# Fitting a nanobody to a charged helical surface

How do you grip a surface that offers plenty of charge and little grease? Our target, an ArsR/SmtB family metalloregulator from Agrobacterium, presents helices where acids, arginines and amides surround a few hydrophobic side chains. Covering polar groups strips away their water, and a binder has to repay that cost.

The target: MLKPVDLMAAMANEHRLDILRLLLQQEINVSDLANRIGLSHSALSQHLAKLRAFNLVQTRRDAQTVYYSSRHHAARMLIDCLDAIENEPSHPIERSKLDHEVNEYALL

The starting nanobody: QVQLVESGGGLVQVGGSLRLSCVVSGSISSLYLIGWYRQAPGKRREMVADINYNGIAFYAGSVKGRFTISRDNAKKTSYLQMNNVKPEDTGVYYCRLLYGRSYWGQGTQVTVSS

Modelled complex:
Amino acid sequence: MLKPVDLMAAMANEHRLDILRLLLQQEINVSDLANRIGLSHSALSQHLAKLRAFNLVQTRRDAQTVYYSSRHHAARMLIDCLDAIENEPSHPIERSKLDHEVNEYALL
Amino acid sequence: QVQLVESGGGLVQVGGSLRLSCVVSGSISSLYLIGWYRQAPGKRREMVADINYNGIAFYAGSVKGRFTISRDNAKKTSYLQMNNVKPEDTGVYYCRLLYGRSYWGQGTQVTVSS
């Protein structure tokens, strides 16, 4: 069983939260997921590896295509709780549109 | 503070067309990833279409070729054009904005009748 602190650590990244927000709603292939989130395939791969390591996502292979999804109950509950908290929204992709590609969200 | 309001739902005959609108208000600088989900009675909410900040659209297989999603960034609005509707398209349609978190609208009912 994943301890709460490990669950929180695995989810402590704006990109990984967005990845989970999408994957809890549908199964998505890696290429489409990268495009929806606005990440390079390399950056997405690193985030997905962290989520896989904590069993927060699962994969299904169909020929050369890998699909991701999530059915993790606790992650869904945490996401719902976080989304209910009123705060000022911000989004990493808006900063990259300013031609200053500082990937402050990469993998820490 | 951020609100999503859907409109345009109602009754439509099989094979007909309907256009849904989702207006986003509040302190949002862009429509990063906005889309439409639907829920039929007794079923889980499912994705219908998404459109990202670059205007690239993604569709569920069941609606490809029949539905078209679009966005108007100046009006902070997303549209879902539903053509050639089928009985299985019946449900409550929800707008979802992904912008640092998920924002959901209240839903608009679409009922496809023969």

Every structure here is computed, so read each effect on binding as a prediction, not a measurement. Numbering runs sequentially along each chain, without an antibody scheme. Each trial mutates the reference, meaning the best design so far, and is compared with it.

## CDR1 and CDR3 contacts

Does Y32->L in CDR1 improve binding to the target? Prediction: No, it makes binding worse.

The binder's Y32 rests against target I37 and hydrogen-bonds to its backbone. Leucine cannot make that side-chain bond, and the variant has no reliable pose.

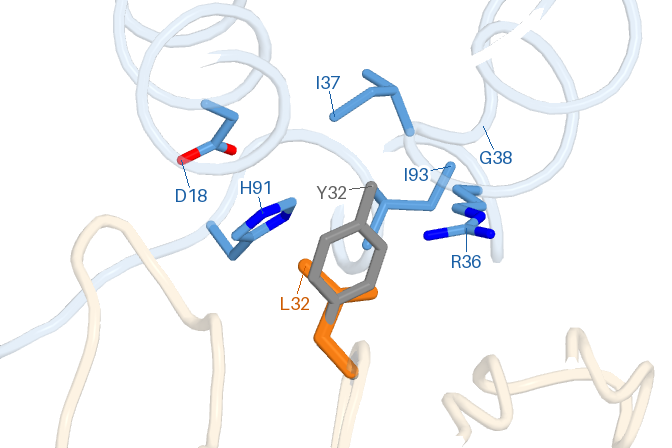
Y32->L laid onto the earlier pose near target R36, I37 and H91, with the old side chain gray, the new one orange and target residues blue. Only one of the repeated predictions is pictured each time, with dashes for its possible hydrogen bonds; the text goes by what most predictions agree on, which may be fewer bonds.

Does binding get worse or better with L98->N in CDR3? Prediction: Worse, most likely.

The binder's L98 lies against target D18, R21 and L22. With asparagine, the model cannot settle on a pose. A polar amide probably makes a poor cover for L22 and the arginine's hydrocarbon stem.

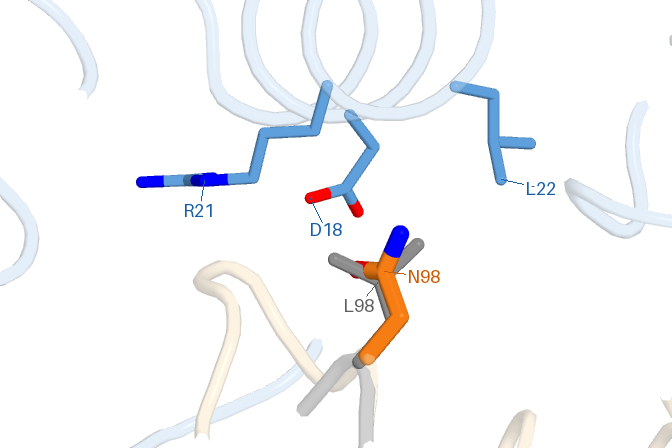
L98->N laid onto the earlier pose, beside target D18, R21 and L22.

Will Y103->W in CDR3 hurt or help binding? Prediction: It helps.

The tyrosine has no lasting contact with the target, whereas tryptophan reaches target P89. Proline packs well against aromatic faces, which may explain the gain. W103 joins the reference.

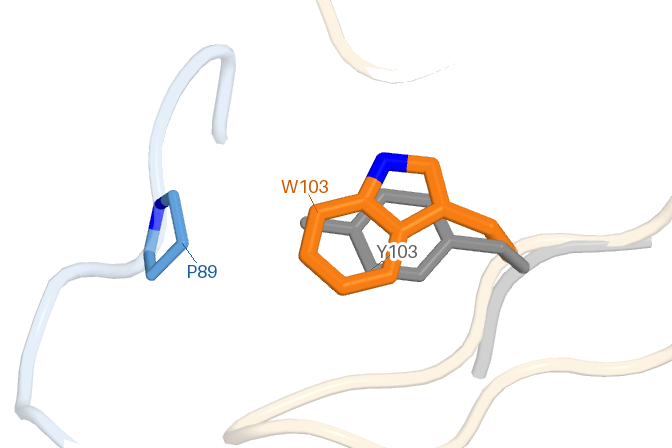
Y103->W beside target P89.

## The CDR2 face

Does F58->Y improve binding? Prediction: Yes, by a large margin.

The binder's F58 sits against target D32, N35 and R36. Tyrosine keeps D32 and R36, while the binder's W104 gains contact with target Q25. A hydroxyl may suit these polar surroundings, but no new hydrogen bond appears to explain so large a gain. Y58 is carried forward.

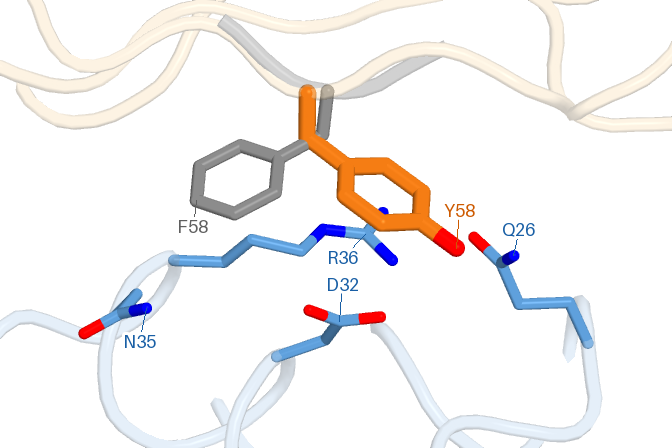
F58->Y among target Q26, D32, N35 and R36.

## The aromatic residues of the loops

Is binding worse or better with Y32->R? Prediction: Worse, most likely.

In this reference, the binder's Y32 contacts target I37, H91 and I93. Arginine instead forms salt bridges with target E14 and D18, and the pose shifts. The binder's Y99 also loses target P89. The new charge pairs apparently fail to repay the lost packing in this setting.

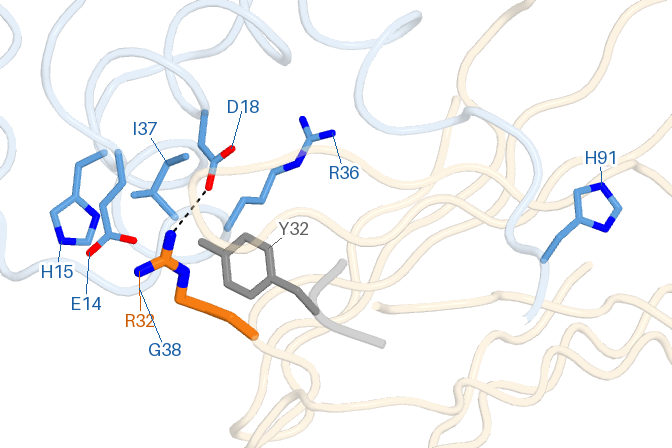
Y32->R with target E14, H15, D18, I37 and H91.

Does Y99->R in CDR3 hurt or help? Prediction: It hurts badly.

The binder's Y99 lies along target P89, S90, H91 and E94, whereas arginine only grazes D18. The pose moves, and the binder's Y32 loses I37 and H91. Both tyrosines seem to give up their grip with little in return.

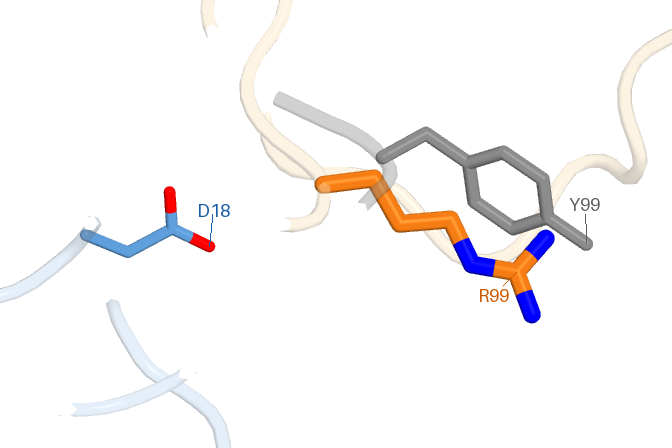
Y99->R near target D18, with the old binder laid onto the new pose.

Does Y53->T in CDR2 improve binding? Prediction: No, it makes binding much worse.

The binder's Y53 leans on target I93. Threonine finds no stable contact, probably because it is too short to span the gap.

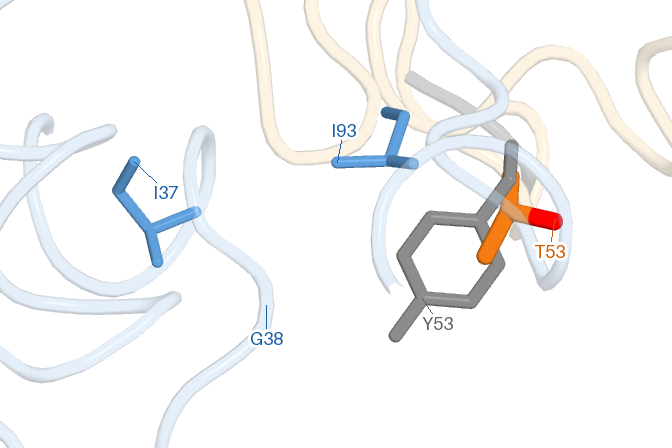
Y53->T near target I37, G38 and I93.

## Around target R36 and the edge of CDR1

Does binding get worse or better with D50->T in CDR2? Prediction: Far worse, most likely.

The binder's D50 forms a salt bridge with target R36. Neutral threonine cannot balance that charge, and no dependable pose emerges. This suggests that the pair anchors the complex.

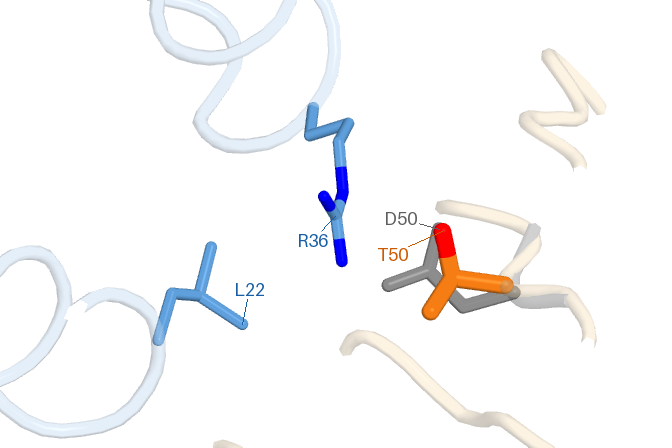
D50->T laid onto the earlier pose, near target L22 and R36.

Do D50->W and Y53->Q together hurt or help? Prediction: They hurt greatly.

The binder gives up both the acid facing target R36 and the ring against target I93, and its placement becomes uncertain. Both positions have already proved sensitive, so neither mutation can take the blame alone.

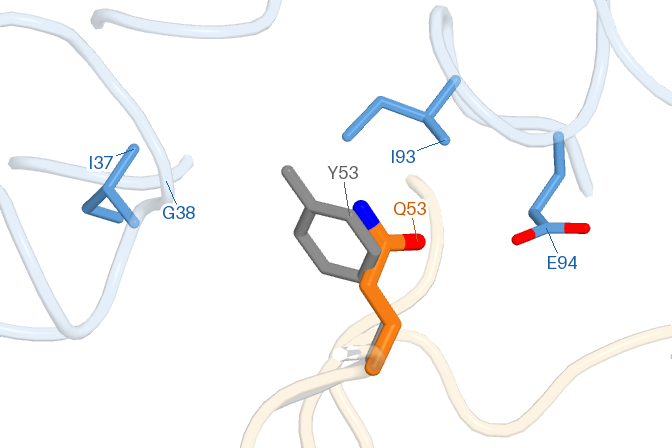
Y53->Q from the double variant, laid onto the earlier pose near target I37, I93 and E94.

Does S30->Y in CDR1 improve binding? Prediction: No, binding is much worse.

The binder's S30 just brushes target E94, and tyrosine finds no consistent partner. The pose shifts, separating binder Y32 from target H91 and binder Y99 from target P89. The contacts do not reveal why the larger residue causes this.

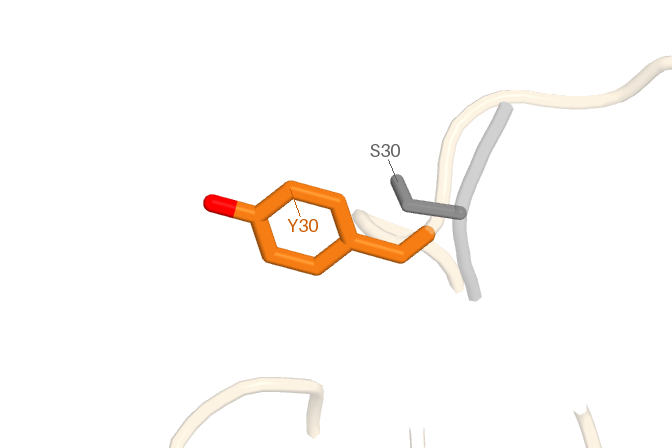
S30->Y, with the old binder laid onto the new pose and no target residue close enough to draw.

Is binding worse or better with Y58->N? Prediction: Much worse, most likely.

Replacing the binder's ring against target D32 and R36 leaves no trustworthy pose. Asparagine is polar too, so tyrosine's advantage probably depends on a broad aromatic face as well as its hydroxyl.

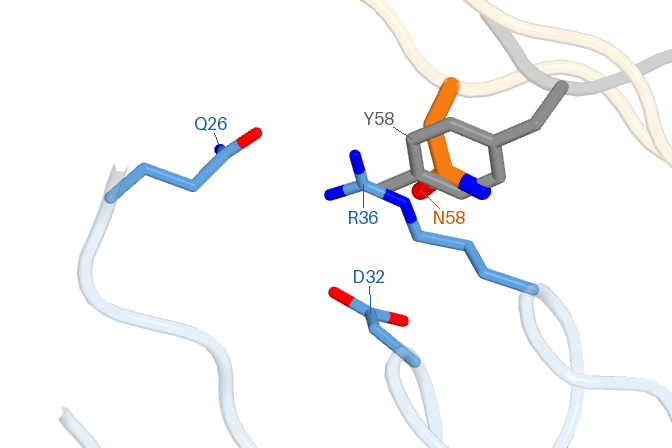
Y58->N near target Q26, D32 and R36.

## The acidic patch and its surroundings

Do Y32->R and Y99->N together hurt or help? Prediction: They help.

The binder's tyrosines leave target I37 and the stretch from P89 to E94. In a shifted pose, R32 bridges to target E14 and D18 and hydrogen-bonds to H15, while N99 only skims the two acids. The binder's R96 pairs with target D83, though it also approaches the positive R21.

Y32->R alone is predicted to hurt, so its effect depends on position 99. Perhaps the smaller asparagine lets the new pose settle, but Y99->N is never tried alone. Both mutations enter the reference.

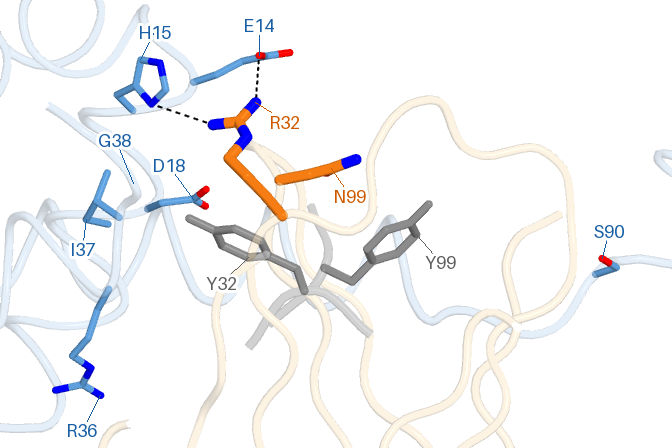
Y32->R and Y99->N with target E14, H15, D18, I37 and S90.

Does Y53->F improve binding? Prediction: No, it is roughly neutral.

In the new pose, the binder's Y53 has no persistent target contact, and phenylalanine merely grazes target G38. The hydroxyl seems dispensable here. The reference keeps Y53.

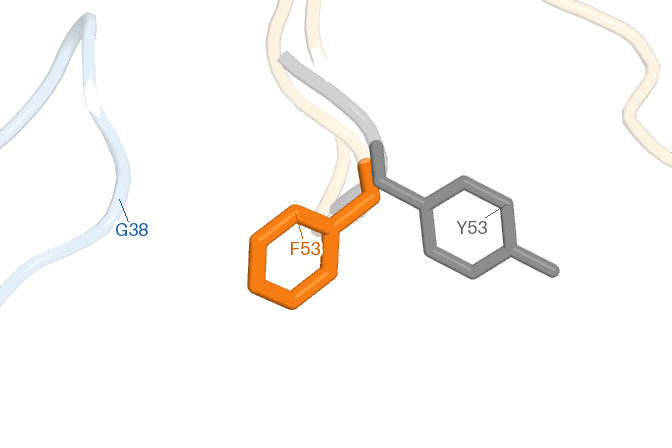
Y53->F beside target G38.

Does binding get worse or better with D50->Q and R101->Y? Prediction: Far worse, most likely.

The binder's Q50 still hydrogen-bonds to target R36, and Y101 in CDR3 packs against target L82 and E86. However, the original salt bridges to R36 and E86 are gone, and binder R32 loses its bridge to target E14. Neutral contacts seem a poor trade for these charge pairs, though the two mutations cannot be separated.

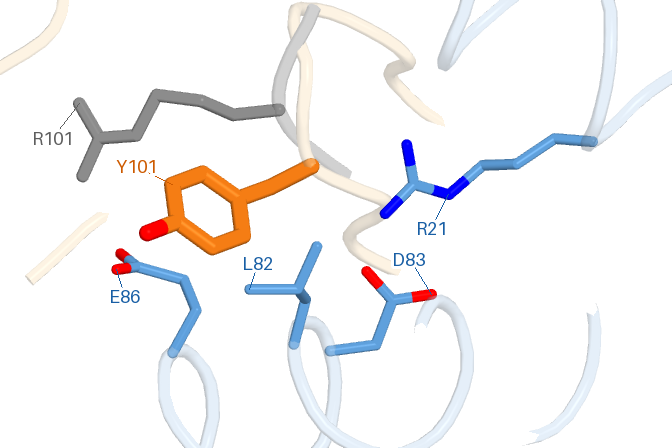
R101->Y from the double variant, with target R21, L82, D83 and E86.

Do R96->L and G100->D in CDR3 hurt or help? Prediction: They hurt considerably.

Leucine removes the binder's like-charge encounter with target R21, but also its packing there and its salt bridge to target D83. The binder's G100 makes backbone hydrogen bonds to target D18 and R21. Aspartate keeps only the bond to R21 and brings negative charge near target E14. Either mutation could be responsible.

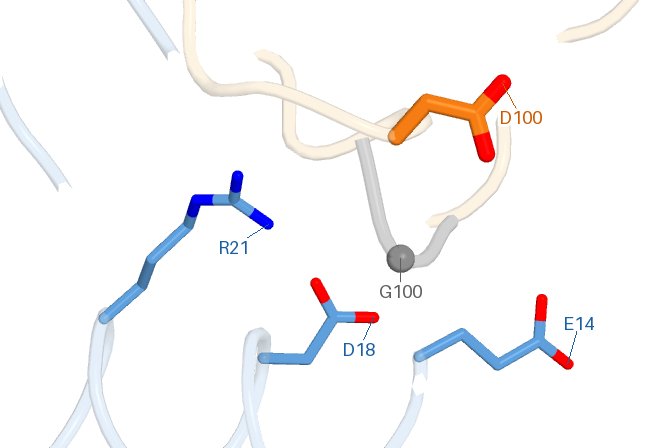
G100->D from the double variant, with target E14, D18 and R21.

Does N99->R improve binding? Prediction: No, it makes binding worse.

Like asparagine, arginine barely reaches target E14 and D18, and it forms no salt bridge. The binder's S102 gains a backbone hydrogen bond to target E86, while W103 loses its packing there. These small exchanges do not clearly explain the decline, and N99 stays.

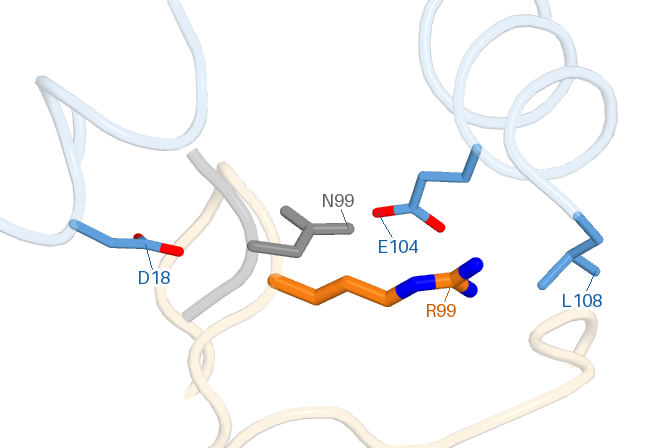
N99->R near target D18, E104 and L108.

## The whole interface

The best design carries Y32->R, F58->Y, Y99->N and Y103->W. It has a confidently modeled interface and is predicted to bind far better than the start.

Its sequence: QVQLVESGGGLVQVGGSLRLSCVVSGSISSLRLIGWYRQAPGKRREMVADINYNGIAYYAGSVKGRFTISRDNAKKTSYLQMNNVKPEDTGVYYCRLLNGRSWWGQGTQVTVSS

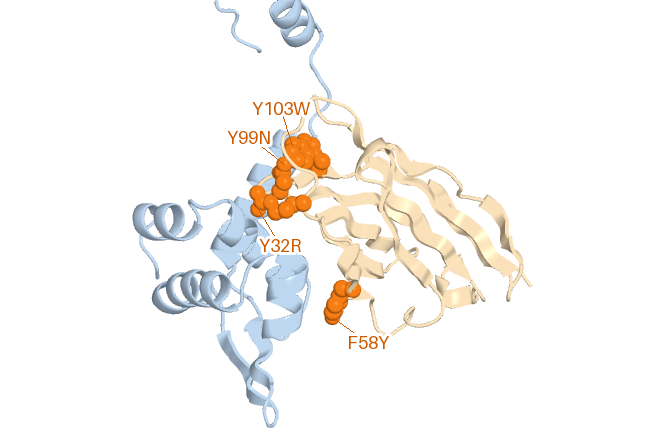
The final complex, with the target pale blue, the binder pale orange and side chains that differ from the start as orange spheres.

What does this target want? The predictions favor a binder that answers its charges: an acid at 50 for target R36, and arginine at 32 for target E14 and D18, provided it comes with asparagine at 99. They also favor keeping the binder's R96 and R101, which face target D83 and E86, and G100, whose backbone bonds to D18 and R21, although these three are only tested in double variants.

For packing, the predictions favor leucine at 98 against target L22, tyrosine at 58 against D32 and R36, and tryptophan at 103, which ends up against E86. Either tyrosine or phenylalanine serves at 53.

They argue against neutralizing position 50, placing small polar residues at 53, 58 or 98, and putting tyrosine at 30 or arginine at 99. A new salt bridge appears to pay only when the neighboring loops suit the pose that comes with it.